# Reading a nanobody interface on RNA pyrophosphohydrolase

The target was RNA pyrophosphohydrolase from Legionella pneumophila, and the binder was a nanobody (VHH).

Target sequence: MVIDRAGYRLNVGIILVNDSDRVFWGRRSGHDAWQFPQGGLAPGETAMQAMYRELHEEVGLDKGDVEILGSTRRWLKYRLPKQYLRHGSEPLVIGQKQKWYLLKLVTSEQKVRLDLSDSPEFDSWRWVDFHEPEQQVIFFKRQVYIQALKELEPLLKKERRTPYGLKRKRGNQRA

Starting nanobody: DVQLVESGGGLVQPGGSLRLSCAASESILSNYAMAWYRQGPGEQRELVAVIMLGDRTKYADSVKGRFTISRDNAKNMVYLLMSNLRPEDTAVYYCNRYRLDPWGQGTQVTVSS

In silico complex, binder last:
Amino acid sequence: MVIDRAGYRLNVGIILVNDSDRVFWGRRSGHDAWQFPQGGLAPGETAMQAMYRELHEEVGLDKGDVEILGSTRRWLKYRLPKQYLRHGSEPLVIGQKQKWYLLKLVTSEQKVRLDLSDSPEFDSWRWVDFHEPEQQVIFFKRQVYIQALKELEPLLKKERRTPYGLKRKRGNQRA
Amino acid sequence: DVQLVESGGGLVQPGGSLRLSCAASESILSNYAMAWYRQGPGEQRELVAVIMLGDRTKYADSVKGRFTISRDNAKNMVYLLMSNLRPEDTAVYYCNRYRLDPWGQGTQVTVSS
């Protein structure tokens, strides 16, 4: 766990869209609470490395299953309410700061696996409208979600078709 | 808003080479996949090349093996190295973040014998 001097845990979030520009929305195991996939950076990890690790651990997808359309330019922060603080932790975590990645699924959604970890983050998932998570997520994450979705939404524009006789192929999607 | 300025176009003989440059006004390349597009005479704008976050590249079939997209994040520059140019490569070339419509002036490439 990497924590900055101000007590914010460094974290990544994943906004995964399908061909209809709907987003992956996961139900936390054992809770009636929904969120995007997210997780903290390990020491020495880049944000992109952490994102791919979380994608695999929480969603069961690999680098070749997605395209990275973009990421937020700055860390987006939220503070934990007092009742969520873990007193006695060293260092004390007062909130999270997050980089958000917009990923497009380029393989079958049937490849989604929630069961690759012994302690799955999610027990169910669905596609929802791109902005719906803003109204569903726990209140103290809401502004971060609004900011991330707003910044990344312009990247959802579909590719233009080529004229007759010139065809755009999808390039290699796997790394 | 980020400004993107294309340069490096010109008149070249078939078989020749050019390197196009795209200068970003801000440090954005670590956050976005970047693309080159082109629009030939009487044609719709088409995707030519993409460089993804993580540096995976994609190319239109018509340019694969002849064009190379690259970037220098420290200089905020995206490049398109064009080799073995053909008359059908004649177009205005544009750079933008991948999946965004370009709206700059572009840079003209003319391949003529």

The site centred on a target strand running from Val66 to Ser71, followed by a loop carrying Thr72 and Arg73. Nearby lay the helical residues Met48, Tyr52, Lys63, Pro154 and Leu155, and the loop residue Lys157. Numbering is sequential along each chain and follows no antibody scheme.

Every structure and every verdict on binding came from computation, with nothing measured. Each variant was made from the best design so far, called the current lead, and compared with it. The first lead was the starting nanobody, which could not be placed reliably on the target.

## 1. Lysine 58 to valine

The binder's Lys58, in the second binding loop (CDR2), had no assignable partner. Changing it to valine came out behind in the prediction. The variant also lacked a reliable pose, so no contact explained the loss.

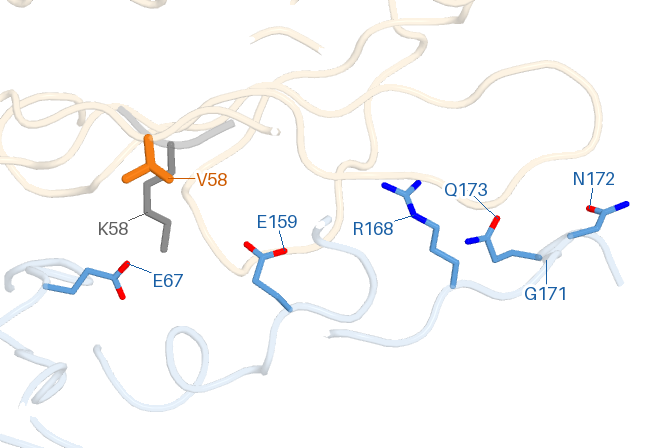
Lysine 58 to valine, with the old side chain in gray, the new one in orange, and target residues including Glu67 and Glu159 in blue. Each close-up shows one of several predicted models, with close polar atoms joined by dashes; the discussion ignores those that don't recur across predictions.

## 2. Tyrosine 98 to phenylalanine

This edit removed the hydroxyl from Tyr98 in the binder's CDR3, whose contacts were unknown. The variant ranked lower. Its placement remained uncertain, leaving the hydroxyl's role open.

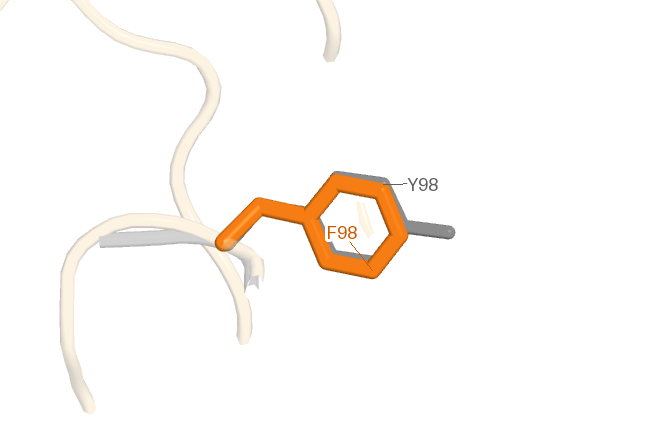
Tyrosine 98 to phenylalanine, with the old binder laid onto the new pose and no target residue near enough to draw.

## 3. Arginine 99 to lysine

The neighbouring Arg99, also without defined contacts, became lysine, which kept the positive charge. Computed binding went down. Neither design had a dependable pose from which to read a cause.

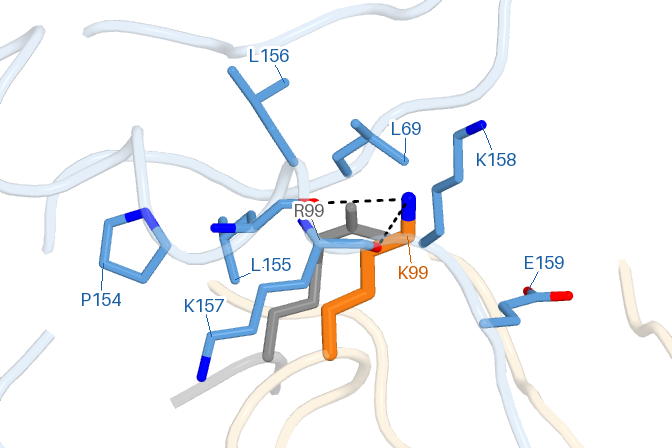
Arginine 99 to lysine, beside target Leu69 and the stretch from Pro154 to Glu159.

## 4. Glycine 54 to valine

Valine added a branched side chain at CDR2's Gly54, which had no known partner. The variant was expected to be a weaker binder. It too found no settled position, and the starting nanobody remained the current lead.

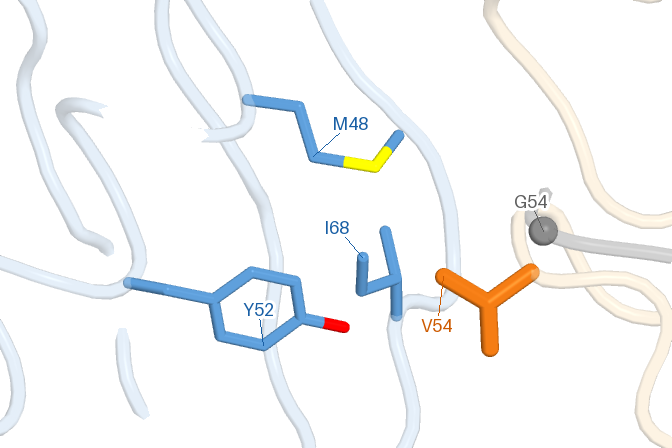
Glycine 54 to valine, with target Met48, Tyr52 and Ile68.

## 5. Methionine 52 to phenylalanine

The binder's flexible Met52, in CDR2 and without assignable contacts, was replaced by phenylalanine. This variant came out far ahead in the prediction and became the current lead. A credible pose now appeared, with Phe52 resting against the target's Glu67. A broad, rigid ring may have covered the strand's surface, including the carbon portion of that glutamate, better than methionine could.

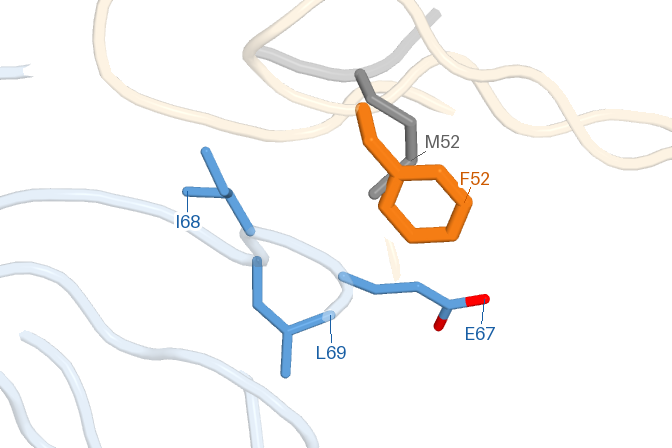
Methionine 52 to phenylalanine, beside target Glu67, Ile68 and Leu69.

## 6. Glycine 54 to valine

Valine was tried again, now in a lead whose Gly54 grazed the target's Met48. The edit was predicted to be severely damaging. The binder could no longer be placed with confidence, suggesting that this part of CDR2 had little room for a branched side chain.

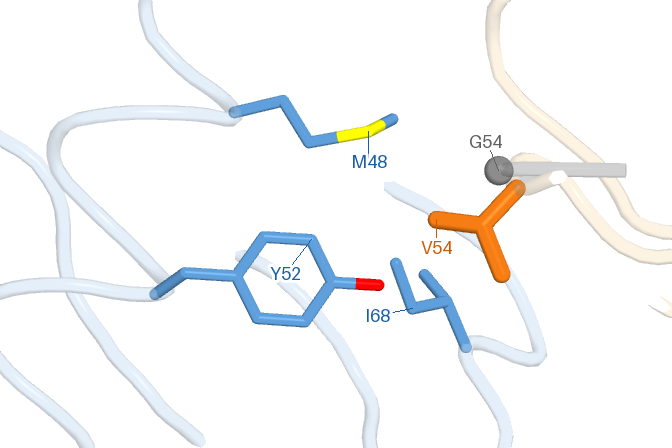
Glycine 54 to valine, with the variant laid onto the earlier design's pose near target Met48, Tyr52 and Ile68.

## 7. Leucine 100 to methionine

CDR3's Leu100 lay against the target's Pro154 and Leu155. Methionine was predicted to be tolerated, ranking about level, and was not carried forward. In a shifted pose, Met100 kept the contact with Leu155 but not Pro154. This nonpolar patch seemed to accept either hydrophobic shape.

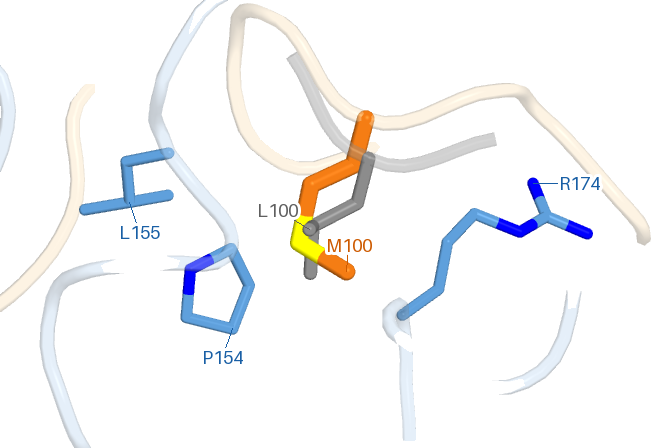
Leucine 100 to methionine, with target Pro154, Leu155 and Arg174.

## 8. Leucine 53 to isoleucine

Leu53 in CDR2 nestled against the target's Ile68 and Gly70. The variant carrying its isomer, isoleucine, ranked far lower. Ile53 reached the same residues, although the pose moved, so its partners alone did not explain the drop. Isoleucine branches closer to the backbone, which may have disturbed the loop's fit along the strand.

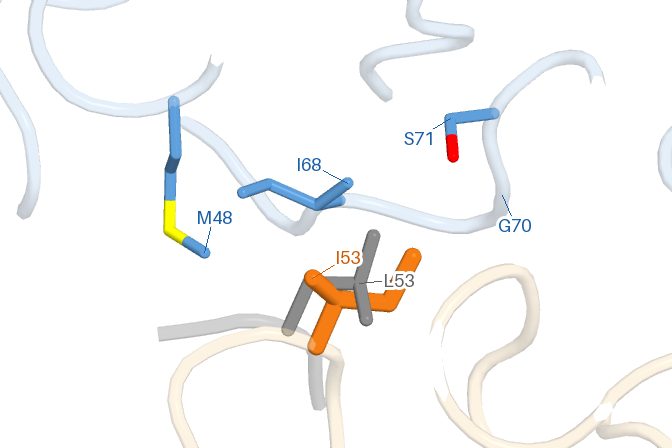
Leucine 53 to isoleucine, among target Met48, Ile68, Gly70 and Ser71.

## 9. Arginine 56 to glutamine

CDR2's Arg56, hydrogen-bonded to the backbone of the target's Val66, became glutamine. Computed binding went up, and Gln56 joined Phe52 in the current lead. The binder shifted, leaving glutamine in light contact with target Tyr52, Lys63, Val66 and Glu67. Such faint contacts did not clearly explain the gain, though a shorter, neutral side chain may have sat more comfortably near the positive Lys63.

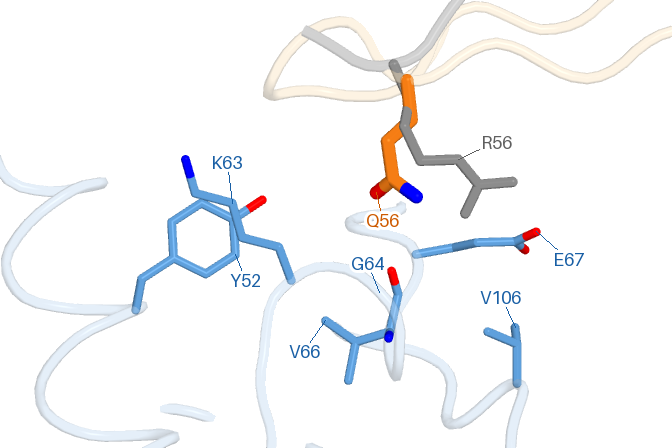
Arginine 56 to glutamine, with target residues including Tyr52, Lys63, Val66 and Glu67.

## 10. Phenylalanine 52 to lysine

The binder's Phe52 now leaned on both Glu67 and Leu69 of the target. With lysine in its place, the variant was expected to be a much weaker binder. No reliable pose survived. Lysine could in principle have paired with Glu67, but the ring's nonpolar surface apparently mattered more than a complementary charge.

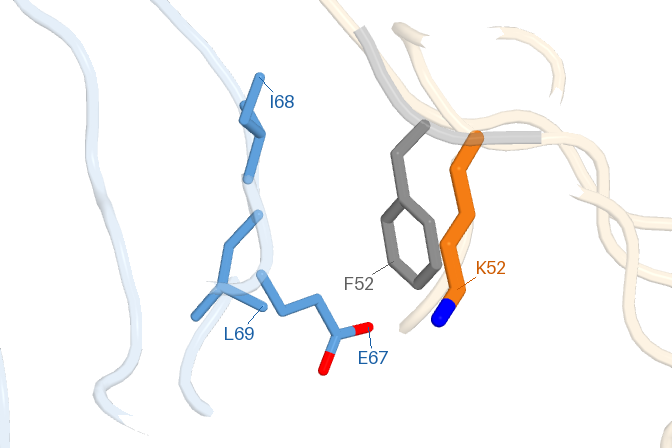
Phenylalanine 52 to lysine, beside target Glu67, Ile68 and Leu69.

## 11. Glycine 54 to glutamate

The binder's Gly54, still just brushing target Met48, was changed to glutamate. The variant fell far behind in the prediction.

Glu54 pressed against target Met48 and Tyr52 and formed a salt bridge with Lys63. As the pose moved, binder Leu53 gained contact with Met48 and binder Arg99 with Leu69, while Phe52 lost its hold on Leu69. Making room for glutamate probably displaced a better arrangement, a cost that the added contacts did not repay.

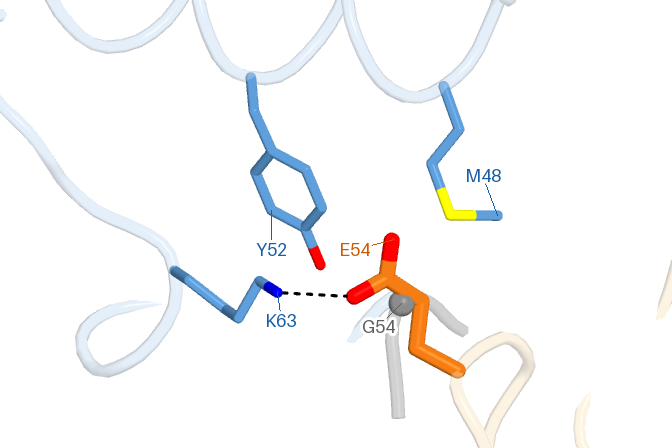
Glycine 54 to glutamate, with target Met48, Tyr52 and Lys63.

## 12. Arginine 99 to asparagine

CDR3's Arg99 lay against the target's Lys157 and close to the like charge of its Lys104. The edit to asparagine was predicted to be advantageous and entered the current lead. Asn99 kept the Lys157 contact and made a hydrogen bond to the backbone of target Leu155. Relief of repulsion and the new bond probably both helped, whereas the lysine tried earlier had retained the positive charge.

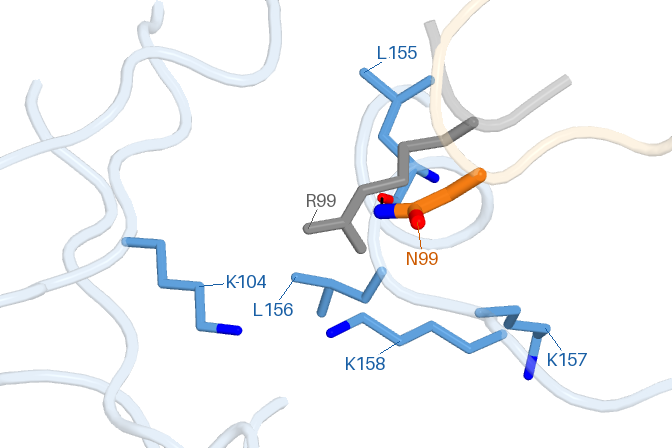
Arginine 99 to asparagine, near target Lys104 and the stretch from Leu155 to Lys158.

## 13. Tyrosine 32 to methionine

Tyr32 in CDR1 touched both Arg73 and Leu155 of the target. Replacing it with methionine lowered computed binding. Met32 retained only Leu155, the pose shifted, and binder Gln56 lost a hydrogen bond that it made to the Val66 backbone in the current lead. The aromatic side chain may have steadied the binder by spanning separate parts of the site.

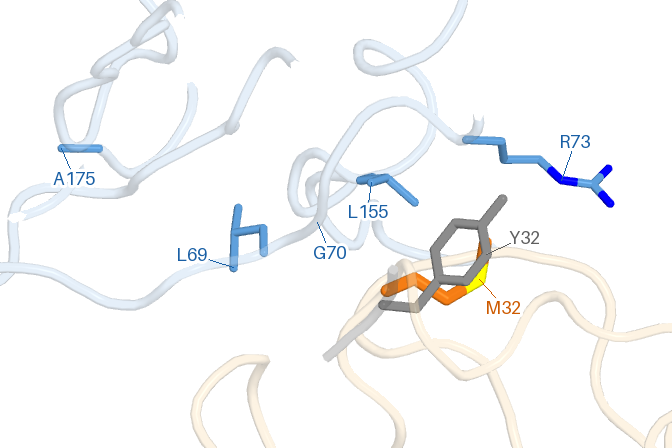
Tyrosine 32 to methionine, with target residues including Leu69, Arg73 and Leu155.

## 14. Aspartate 101 to asparagine

This edit neutralized CDR3's Asp101, which had no lasting contact with the target. The prediction was essentially unchanged, and the current lead stayed as it was. Asn101 found no steady partner either, although the pose moved and binder Leu100 gained contact with target Leu155. The charge seemed to matter little to the interface.

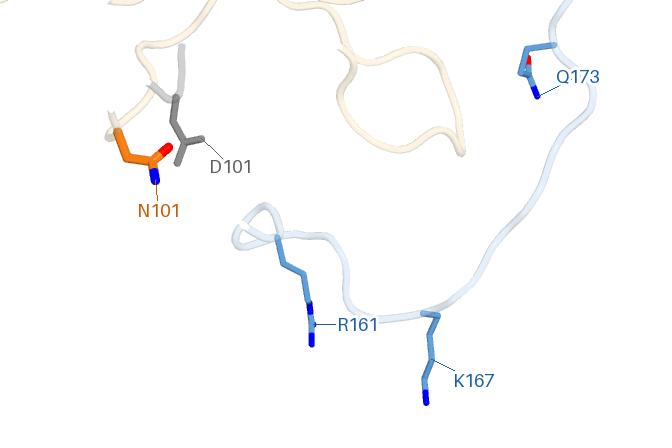
Aspartate 101 to asparagine, with target Arg161, Lys167 and Gln173.

## 15. Arginine 97 to methionine

Arg97, another CDR3 residue without a consistent target partner, became methionine. The variant ranked about level with the current lead and was not adopted. Met97 was equally unengaged, which probably explained the indifference.

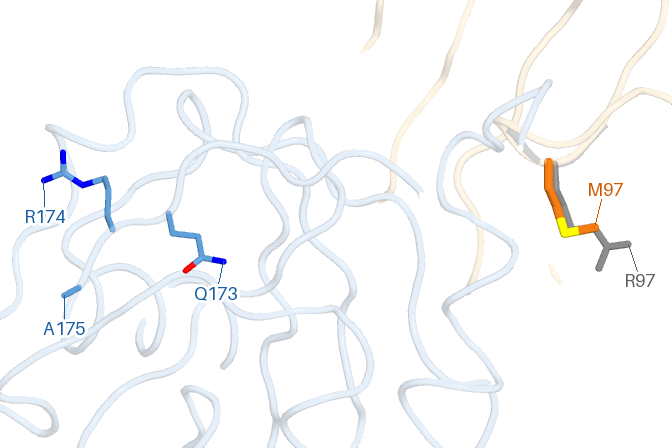
Arginine 97 to methionine, with target Gln173, Arg174 and Ala175.

## 16. Phenylalanine 52 to methionine

The binder's Phe52, lying across target Glu67 and Leu69, was returned to the original methionine. Computed binding dropped sharply. In an altered pose, Met52 touched Glu67 but no longer Leu69. The ring therefore appeared to remain important even with Gln56 and Asn99 present.

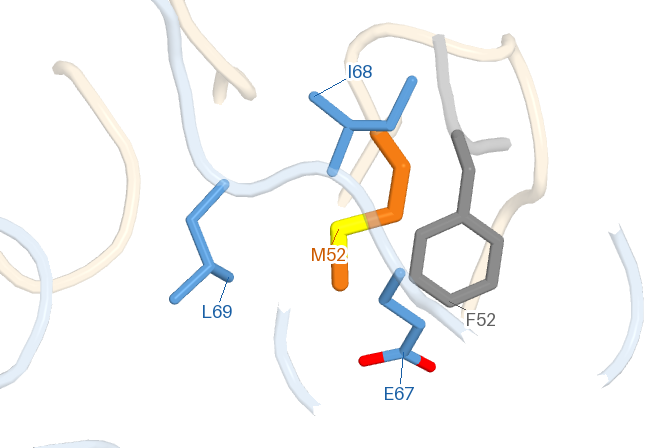
Phenylalanine 52 to methionine, beside target Glu67, Ile68 and Leu69.

## 17. Glycine 54 to alanine

Alanine added just a methyl group at the binder's Gly54, which skimmed target Met48, Tyr52 and Ile68. The variant ranked lower. Ala54 settled against Tyr52, but neighbouring Leu53 lost its backbone hydrogen bond with target Ile68. Together with valine and glutamate, this suggested that glycine's small size or backbone freedom let CDR2 lie close to the strand.

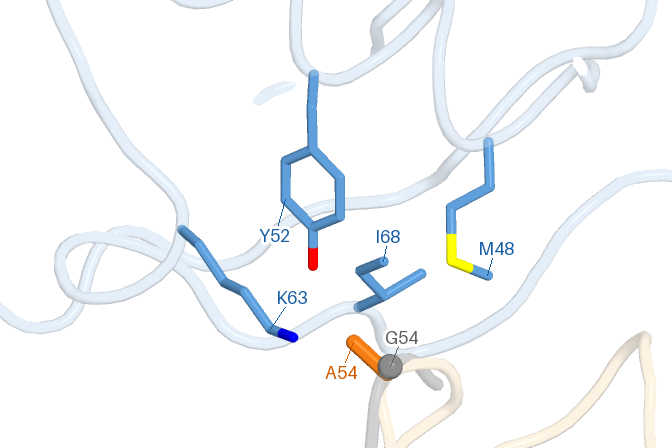
Glycine 54 to alanine, among target Met48, Tyr52, Lys63 and Ile68.

## The resulting design

The best design carried three edits: methionine 52 to phenylalanine, arginine 56 to glutamine and arginine 99 to asparagine. It ranked far above the start, and its interface was predicted with confidence.

Final nanobody: DVQLVESGGGLVQPGGSLRLSCAASESILSNYAMAWYRQGPGEQRELVAVIFLGDQTKYADSVKGRFTISRDNAKNMVYLLMSNLRPEDTAVYYCNRYNLDPWGQGTQVTVSS

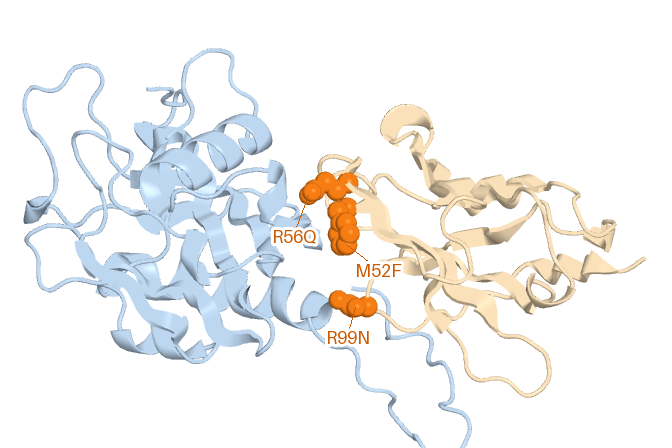
The whole final complex, with the target in pale blue, the binder in pale orange and the side chains that differ from the start as orange spheres.

## What the predictions favored

The favored binder held the target's strand through its own backbone. Main-chain hydrogen bonds joined binder Leu53 to target Ile68, Ala33 to Leu69, and Asn31 to Ser71. Binder Asn31 also bonded to the Thr72 backbone, and the backbone of Ser27 bonded to Arg73.

In CDR2, the predictions favored an aromatic ring at position 52 over target Glu67 and Leu69, leucine at 53, glycine at 54 and neutral glutamine at 56. In CDR1, they favored tyrosine at 32, spanning target Arg73 and Leu155. In CDR3, they favored a short, neutral hydrogen-bonding residue at 99 and accepted either leucine or methionine at 100, while the edits at 97 and 101 made little difference. Binder Lys58 formed a salt bridge with Glu67 and Tyr98 rested on Leu69, so both looked worth keeping, although they were edited only before a reliable pose emerged.

The changes to avoid were methionine or lysine at 52, isoleucine at 53, added bulk at 54, methionine at 32, and positive charge at 56 or 99, near the target's lysines. Overall, the predictions favored side chains that preserved the close fit along the strand over those that added contacts at its expense.